Q: What is the target, and where is the binding site?

A: It is the sugar phosphatase YidA from Enterobacterales, possibly just one domain. The site is a largely helical surface mixing hydrophobic and charged residues. All structures and outcomes here are computed predictions, not laboratory measurements.

Q: The target sequence is: MRWCRKAADGSTVAQTALSYDDYRFLEKLSREVGSHFHALDRNTLYTANRDISYYTVHESYVATIPLVFCEAENMDPATQFLKVMMIDEPAILDKAIARIPAEVKEKYTVLKSGAVLPRNPR

The starting binder, a nanobody, is: QVQLQESGGGLVQAGGSLRLSCAASGRTDSIFRVGWFRQAPGKEREFVAAIILGLRTTKYVDSVKGRFTISRDNSKNTVYLEMNSLKPEDTAVYYCGASISVLSSELREDEVDYWGQGTQVTVSS

Predicted complex (target, then binder):
């Protein structure tokens, strides 16, 4: 599940890089709603999850990019994220999405990027 | 650990203005909600205003809406409360509070993880 920032008129600000503040907020939200989380710049897939998700490892493999552990507070503020994602088993992700506050859904668009499948999302 | 330091309180005549500051130090990048509370003598502490840093939204108690403005300066890790058109009923000790949680668009007193020491605001008639 991919995050994009909404424009003021409610449209999606598609393909706009998320700020460091957006990344920090969404990473923290993922922990509070109970989902694994990772983020991607043009070269690297990052996660702050110490219990690394199968879906994160799979994304690194399919995209042929390095997977790097980085605590969210240690992330370079200049990083230009192409994607930030909540990613998990479908039942877990459904519960997590249900817990996302309405105000967050007003400011961010949640996009389904690819299939969200238990073992082999592609 | 986060430490919060309020400043800017004082004595002011009714109709006047003050700006309170809440400077944060320590692990400040773990803070996602910051707000102001106030406690008048003999009363329970009440919510005044909050800013939710990731959402960049602000909330106010009705009695201060249009008179008070909460804002932040990320480069200084400081949250401000600009208080205009002050009234004697605004007299209180003002506390800065901070939370490490993002799950609410409001800031309840029991969700505050770190408190400042308070700063006195006195509005004379």
């Amino acid at each position: 599940m991919r995050w994009c920032r909404k424009a003021a008129d409610g449209s999606t600000v598609a393909q706009t890089a998320l700020s460091y503040d957006d990344y920090r907020f969404l990473e923290k939200l993922s922990r509070e709603v109970g989902s694994h989380f990772h983020a991607l710049d043009r070269n690297t897939l990052y996660t702050a999850n110490r219990d690394i998700s199968y879906y994160t490892v799979h994304e690194s493999y399919v995209a042929t990019i390095p997977l790097v552990f980085c605590e969210a507070e240690n992330m370079d503020p200049a990083t230009q994220f192409l994607k930030v994602m909540m990613i998990d088993e479908p039942a877990i992700l459904d519960k997590a999405i249900a817990r996302i506050p309405a105000e967050v859904k007003e400011k961010y668009t949640v996009l389904k990027s690819g299939a969200v499948l238990p073992r082999n999302p592609r | 650990q986060v430490q919060l330091q309020e400043s800017g309180g004082g004595l002011v005549q009714a109709g006047g203005s003050l700006r309170l500051s809440c400077a944060a130090s320590g692990r400040t990048d773990s803070i996602f909600r910051v707000g102001w509370f106030r406690q008048a003598p003999g009363k329970e502490r009440e919510f005044v205003a909050a800013i939710i840093l990731g959402l960049r939204t602000t909330k106010y108690v009705d009695s201060v809406k249009g008179r008070f403005t909460i804002s932040r300066d990320n480069s200084k890790n400081t949250v401000y409360l600009e208080m205009n058109s002050l009234k004697p009923e605004d007299t209180a000790v003002y506390y800065c509070g901070a939370s490490i949680s993002v799950l609410s668009s409001e800031l309840r007193e029991d969700e505050v993880d770190y408190w400042g020491q308070g700063t006195q605001v006195t509005v004379s008639s």

With each chain numbered sequentially, not by an antibody scheme, what do the binder mutations Ser101Thr and Leu103Val in the CDR3 loop do?

A: They are predicted to impair binding. Originally, both positions hydrogen-bond to target Glu32, and Leu103 also lies against target Pro101. The variant has no reliable pose. Branching close to the backbone may crowd this spot, though neither mutation is isolated.

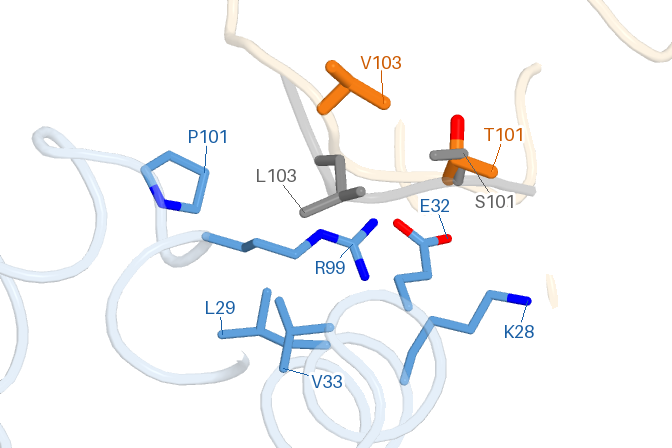
Ser101Thr and Leu103Val are overlaid on the earlier pose near target Glu32 and Pro101, with old side chains gray, new ones orange and target residues blue. These views use one predicted model apiece and draw its polar contacts as dashes; a bond that most other predictions lack is treated as absent in the text.

Q: What about Arg27Asp in CDR1 with Val102Met in CDR3?

A: Predicted affinity is about unchanged. Position 27 loses a marginal contact with target Glu73. Met102 keeps the backbone hydrogen bond to target Glu32 but trades valine's packing against target Phe25, Lys28 and Leu29 for Pro101. Gains and losses elsewhere may balance out. The starting design stays.

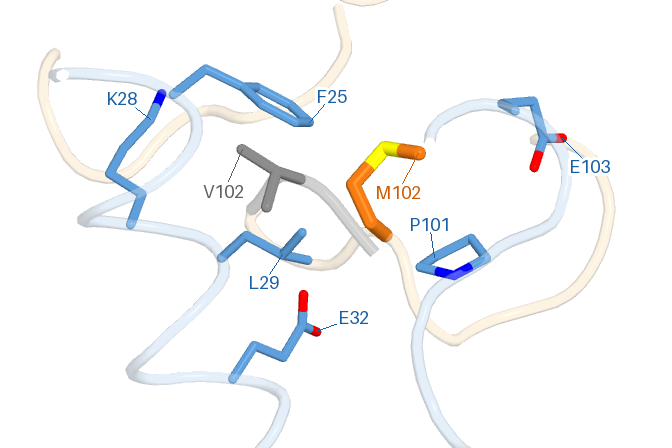
Val102Met is shown with target Phe25, Lys28, Leu29, Glu32 and Pro101.

Q: And Asp110Glu in CDR3?

A: Predicted binding stays much the same, so it is not kept. Neither acidic side chain makes steady contact with the target.

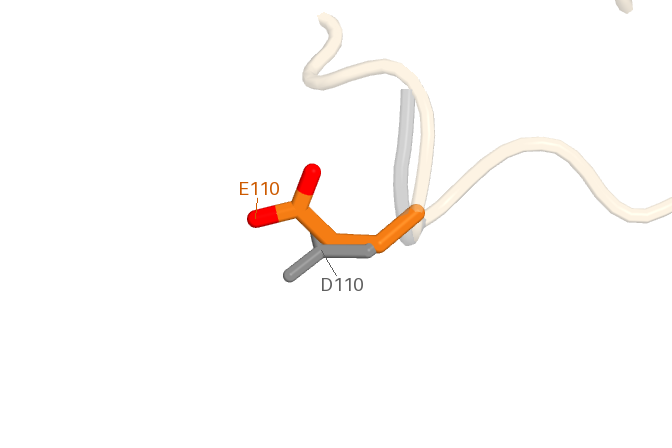
Asp110Glu is shown with no target residue close enough to draw.

Q: How do Asp29Glu in CDR1 and Val102Pro fare?

A: This variant is predicted to bind worse. Asp29 forms a salt bridge with target Arg24, while Val102 bonds through its backbone to target Glu32. The variant cannot be placed confidently. Proline lacks a backbone amide hydrogen, which may contribute.

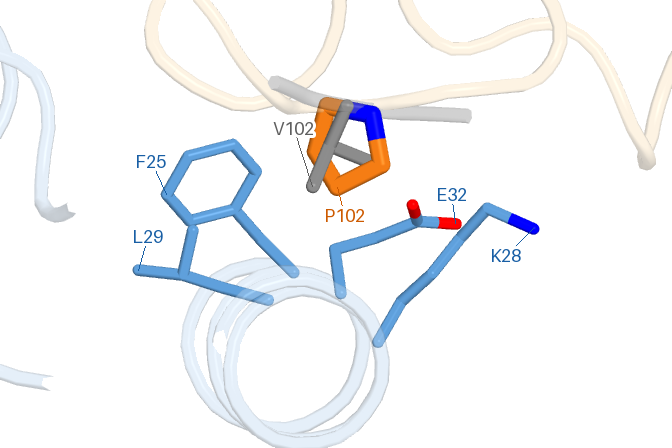
Val102Pro is shown beside target Phe25, Lys28, Leu29 and Glu32.

Q: What happens with Phe32Gln, Leu55Asp and Leu103Tyr, one in each CDR?

A: Predicted affinity decreases. Binder Phe32 and Leu55 both rest against target Phe25, and Leu103 against target Glu32 and Pro101; afterwards no dependable pose emerges. Polar replacements probably suit the target's aromatic ring poorly, but the bulkier tyrosine could also matter.

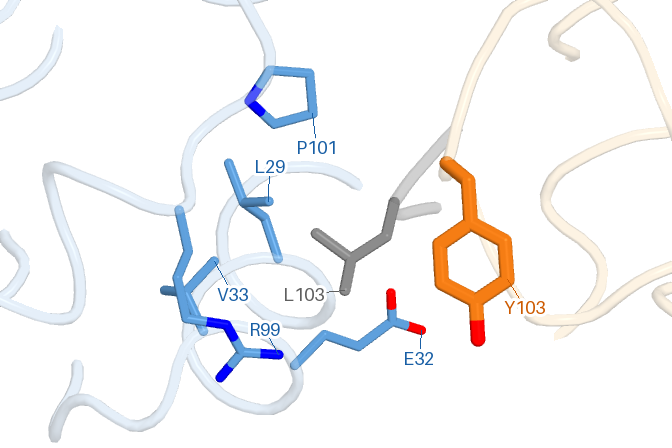
Leu103Tyr is overlaid on the earlier pose near target Glu32, Val33 and Pro101.

Q: What does Ile100Glu in CDR3 do?

A: It is predicted to improve binding, giving a new best design so far. Both residues hydrogen-bond through the backbone to target Lys28, and binder Asp29 loses its packing against target Arg24, so the contacts do not explain the gain.

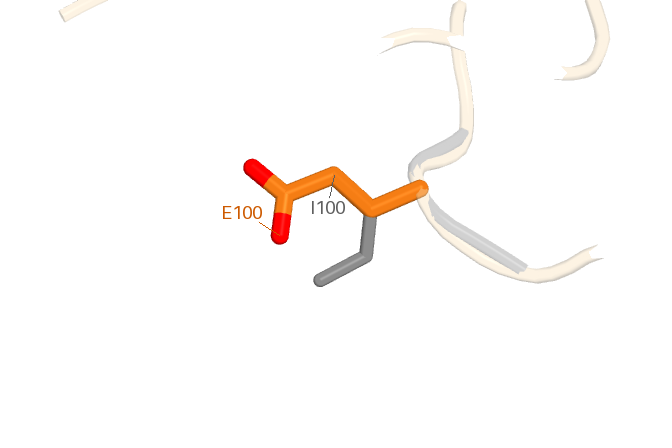
Ile100Glu appears with no target residue within drawing range.

Q: With Glu100 carried forward, what about Val102Pro alone?

A: The model makes it far less likely to bind. Valine packs against target Phe25, Lys28 and Leu29 and bonds to Glu32, whereas proline yields no trustworthy pose. In this background, the backbone bond or the loop's flexibility may be hard to spare.

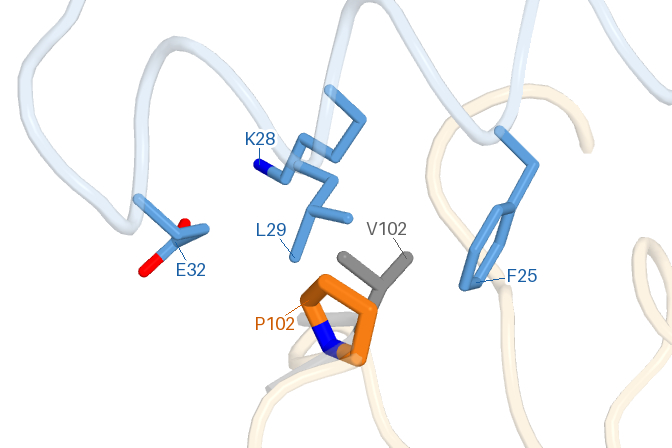
Val102Pro is drawn among target Phe25, Lys28, Leu29 and Glu32.

Q: And Val102Pro together with Leu103Met and Ser104Gly?

A: Predicted affinity decreases sharply. Val102 and Leu103 each bond through the backbone to target Glu32, while Ser104 has no stable contact. The variant's placement is uncertain, so the added mutations evidently do not compensate for proline.

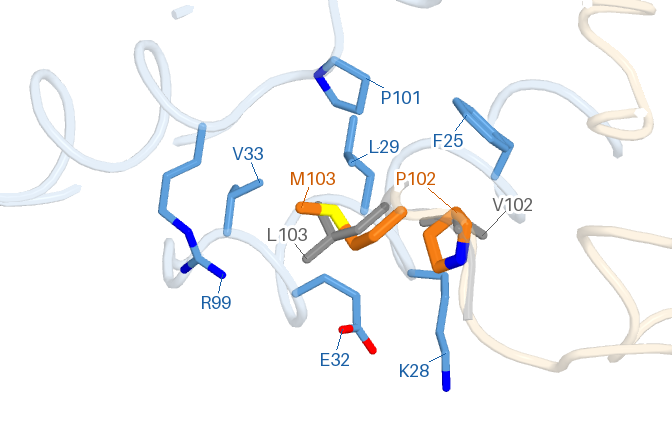
Val102Pro and Leu103Met are shown near target Phe25, Glu32 and Pro101.

Q: What comes of Ser101Phe and Ser105Gly in CDR3?

A: They are predicted to impair binding greatly. Ser101 hydrogen-bonds to target Glu32 and Ser105 touches target Glu103; without them, no convincing pose appears. A lost hydroxyl, a bulky ring or a looser loop could each be responsible.

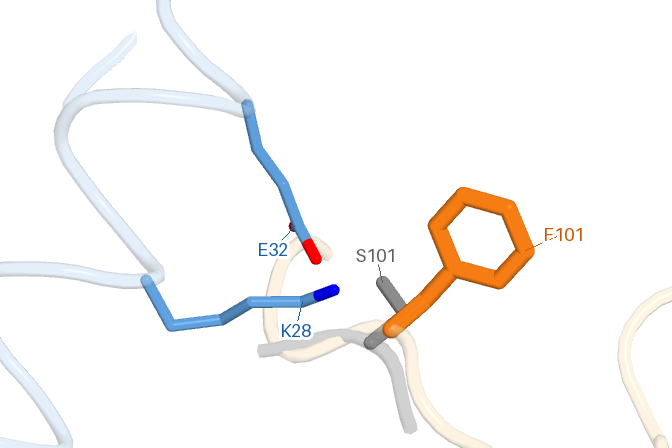
Ser101Phe is shown with target Lys28 and Glu32.

Q: How about Gly54His in CDR2 with Val102Pro and Leu103Met?

A: This design is predicted to bind better, and all three carry forward. Gly54 only grazes the target, but His54 packs against target Asp21, Asp22 and Phe25 and hydrogen-bonds to Asp22 and Tyr108. Pro102 covers valine's patch, and Met103 reaches target Leu29, Val33 and Pro101. Both backbone bonds to target Glu32 disappear, as does binder Lys59's salt bridge to target Glu103. Histidine's anchoring plausibly makes proline workable, although no round tests it alone.

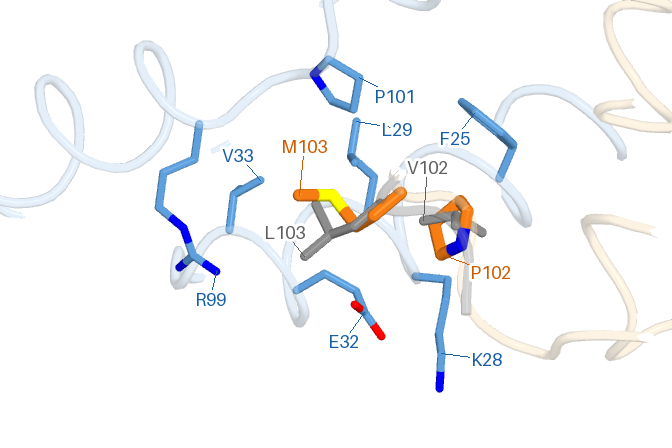
Val102Pro and Leu103Met are drawn with target Phe25, Leu29, Glu32, Val33 and Pro101.

Q: What does Ile52Leu in CDR2 do?

A: Predicted affinity increases, and the mutation is kept. Leucine retains isoleucine's contact with target Phe25 and adds target Glu103, which also gains a backbone hydrogen bond from binder Ser105. Moving the side chain's branch seems to refine the fit.

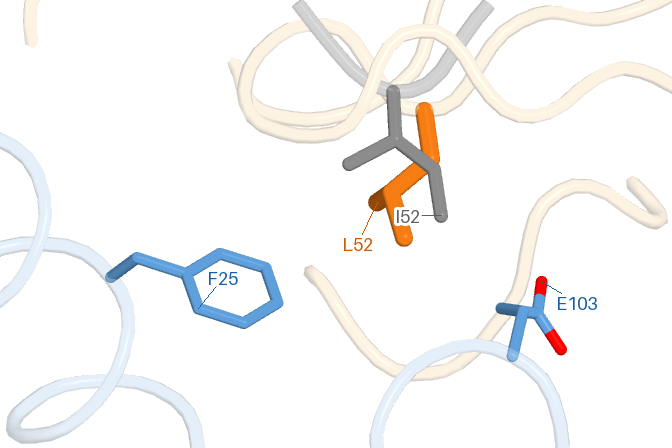
Ile52Leu is shown with target Phe25 and Glu103.

Q: And Ser105Pro?

A: It is predicted to bind worse than the best design so far. Serine bonds to target Glu103 through both backbone and side chain. Proline can donate neither hydrogen bond and scarcely reaches that residue, which probably explains the loss.

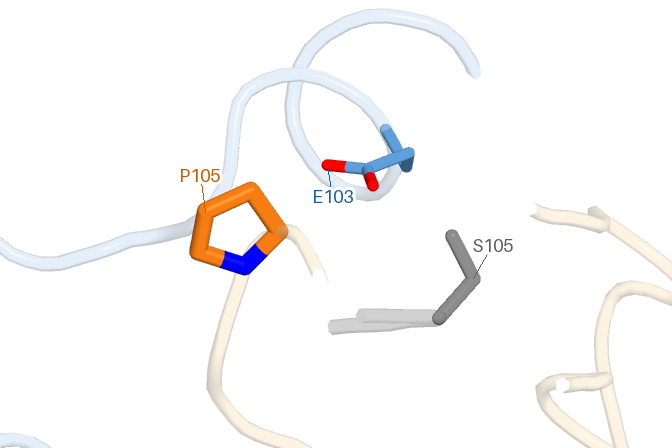
Ser105Pro is shown near target Glu103, with the old binder overlaid on the new pose.

Q: What about Pro102Gln?

A: By the model, binding becomes far less likely. Glutamine keeps most of proline's packing and hydrogen-bonds to the backbone of target Phe25. However, binder Phe32, Ser101 and Met103 lose contacts with target Phe25, Glu32 and Pro101, respectively. The longer polar side chain appears to unsettle its neighbors.

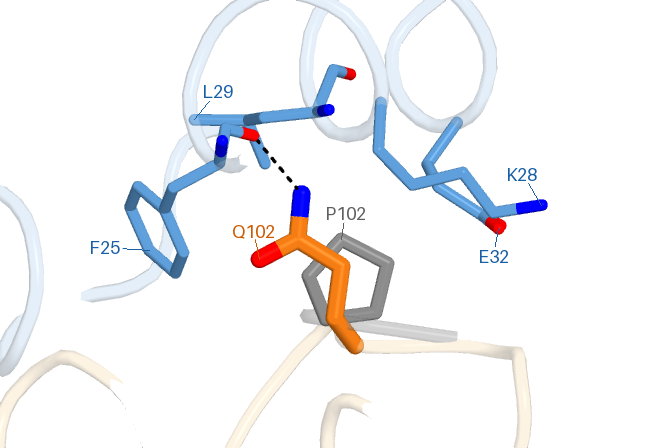
Pro102Gln is shown among target Phe25, Lys28, Leu29 and Glu32.

Q: How do Leu55Phe and Ser104Asp fare?

A: Predicted affinity holds roughly level, and neither is kept. Position 55 still touches target Phe25 and Lys107, exchanging Val104 for Tyr108. Asp104 retains serine's contact with target Pro101 but brings negative charge beside target Glu103. The effects may be small or may cancel.

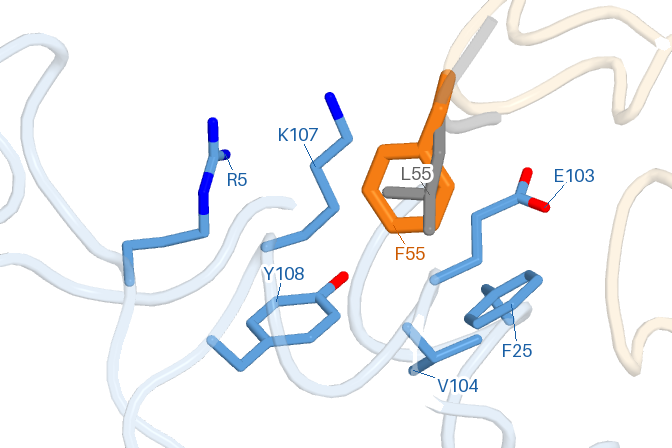
Leu55Phe is shown with target Phe25, Val104, Lys107 and Tyr108.

Q: And Ser30Thr in CDR1 with Ser104Gly?

A: Together they are predicted to improve binding, and both are kept. Position 30 has no steady contact either way, and glycine largely gives up serine's packing against target Pro101. Binder Arg27 gains a salt bridge to target Glu73, suggesting an indirect benefit that cannot be assigned to either mutation.

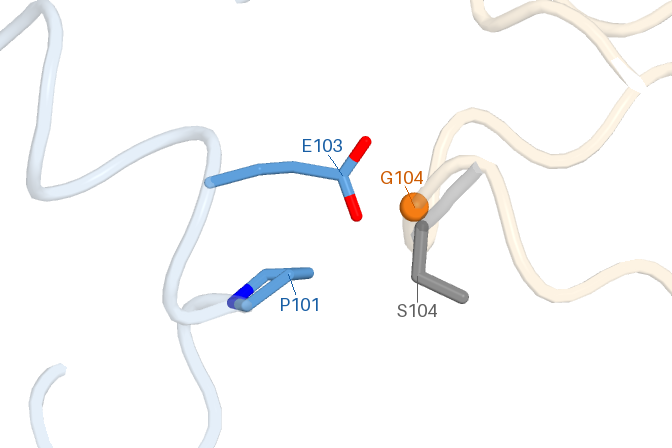
Ser104Gly is shown near target Pro101 and Glu103.

Q: Which design is best overall?

A: The one combining Ser30Thr, Ile52Leu, Gly54His, Ile100Glu, Val102Pro, Leu103Met and Ser104Gly. It is predicted to bind far better than the start, with a confidently modelled interface.

Its sequence is: QVQLQESGGGLVQAGGSLRLSCAASGRTDTIFRVGWFRQAPGKEREFVAAILLHLRTTKYVDSVKGRFTISRDNSKNTVYLEMNSLKPEDTAVYYCGASESPMGSELREDEVDYWGQGTQVTVSS

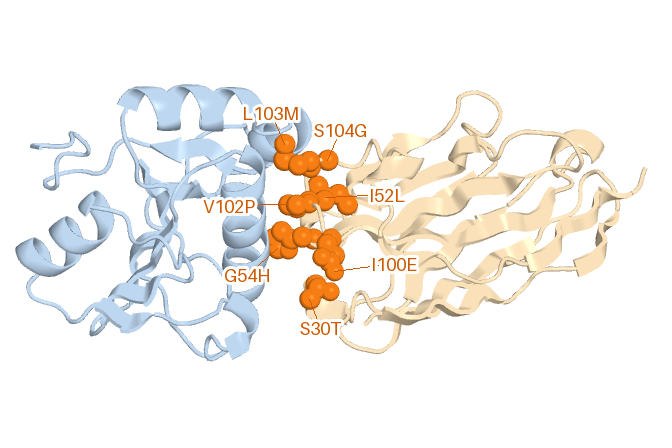
The whole final complex shows the target in pale blue, the binder in pale orange and mutated side chains as orange spheres.

Q: What does this target want from a binder?

A: The predictions favor hydrophobic side chains around target Phe25, supplied by binder Phe32, Leu52, Leu55 and Pro102, with Met103 against target Val33 and Pro101. They also favor hydrogen-bond donors facing the target's acids: binder His54 for Asp22, Ser101 for Glu32, and Thr57 and Ser105 for Glu103. Binder Arg27, Asp29 and Lys76 add salt bridges to target Glu73, Arg24 and Asp21.

They disfavor glutamine at binder position 102, proline at 105, and combinations that make 32 and 55 polar or replace Ser101. Proline at 102 is favored only in designs that also carry His54, so it should be judged with the rest of the interface.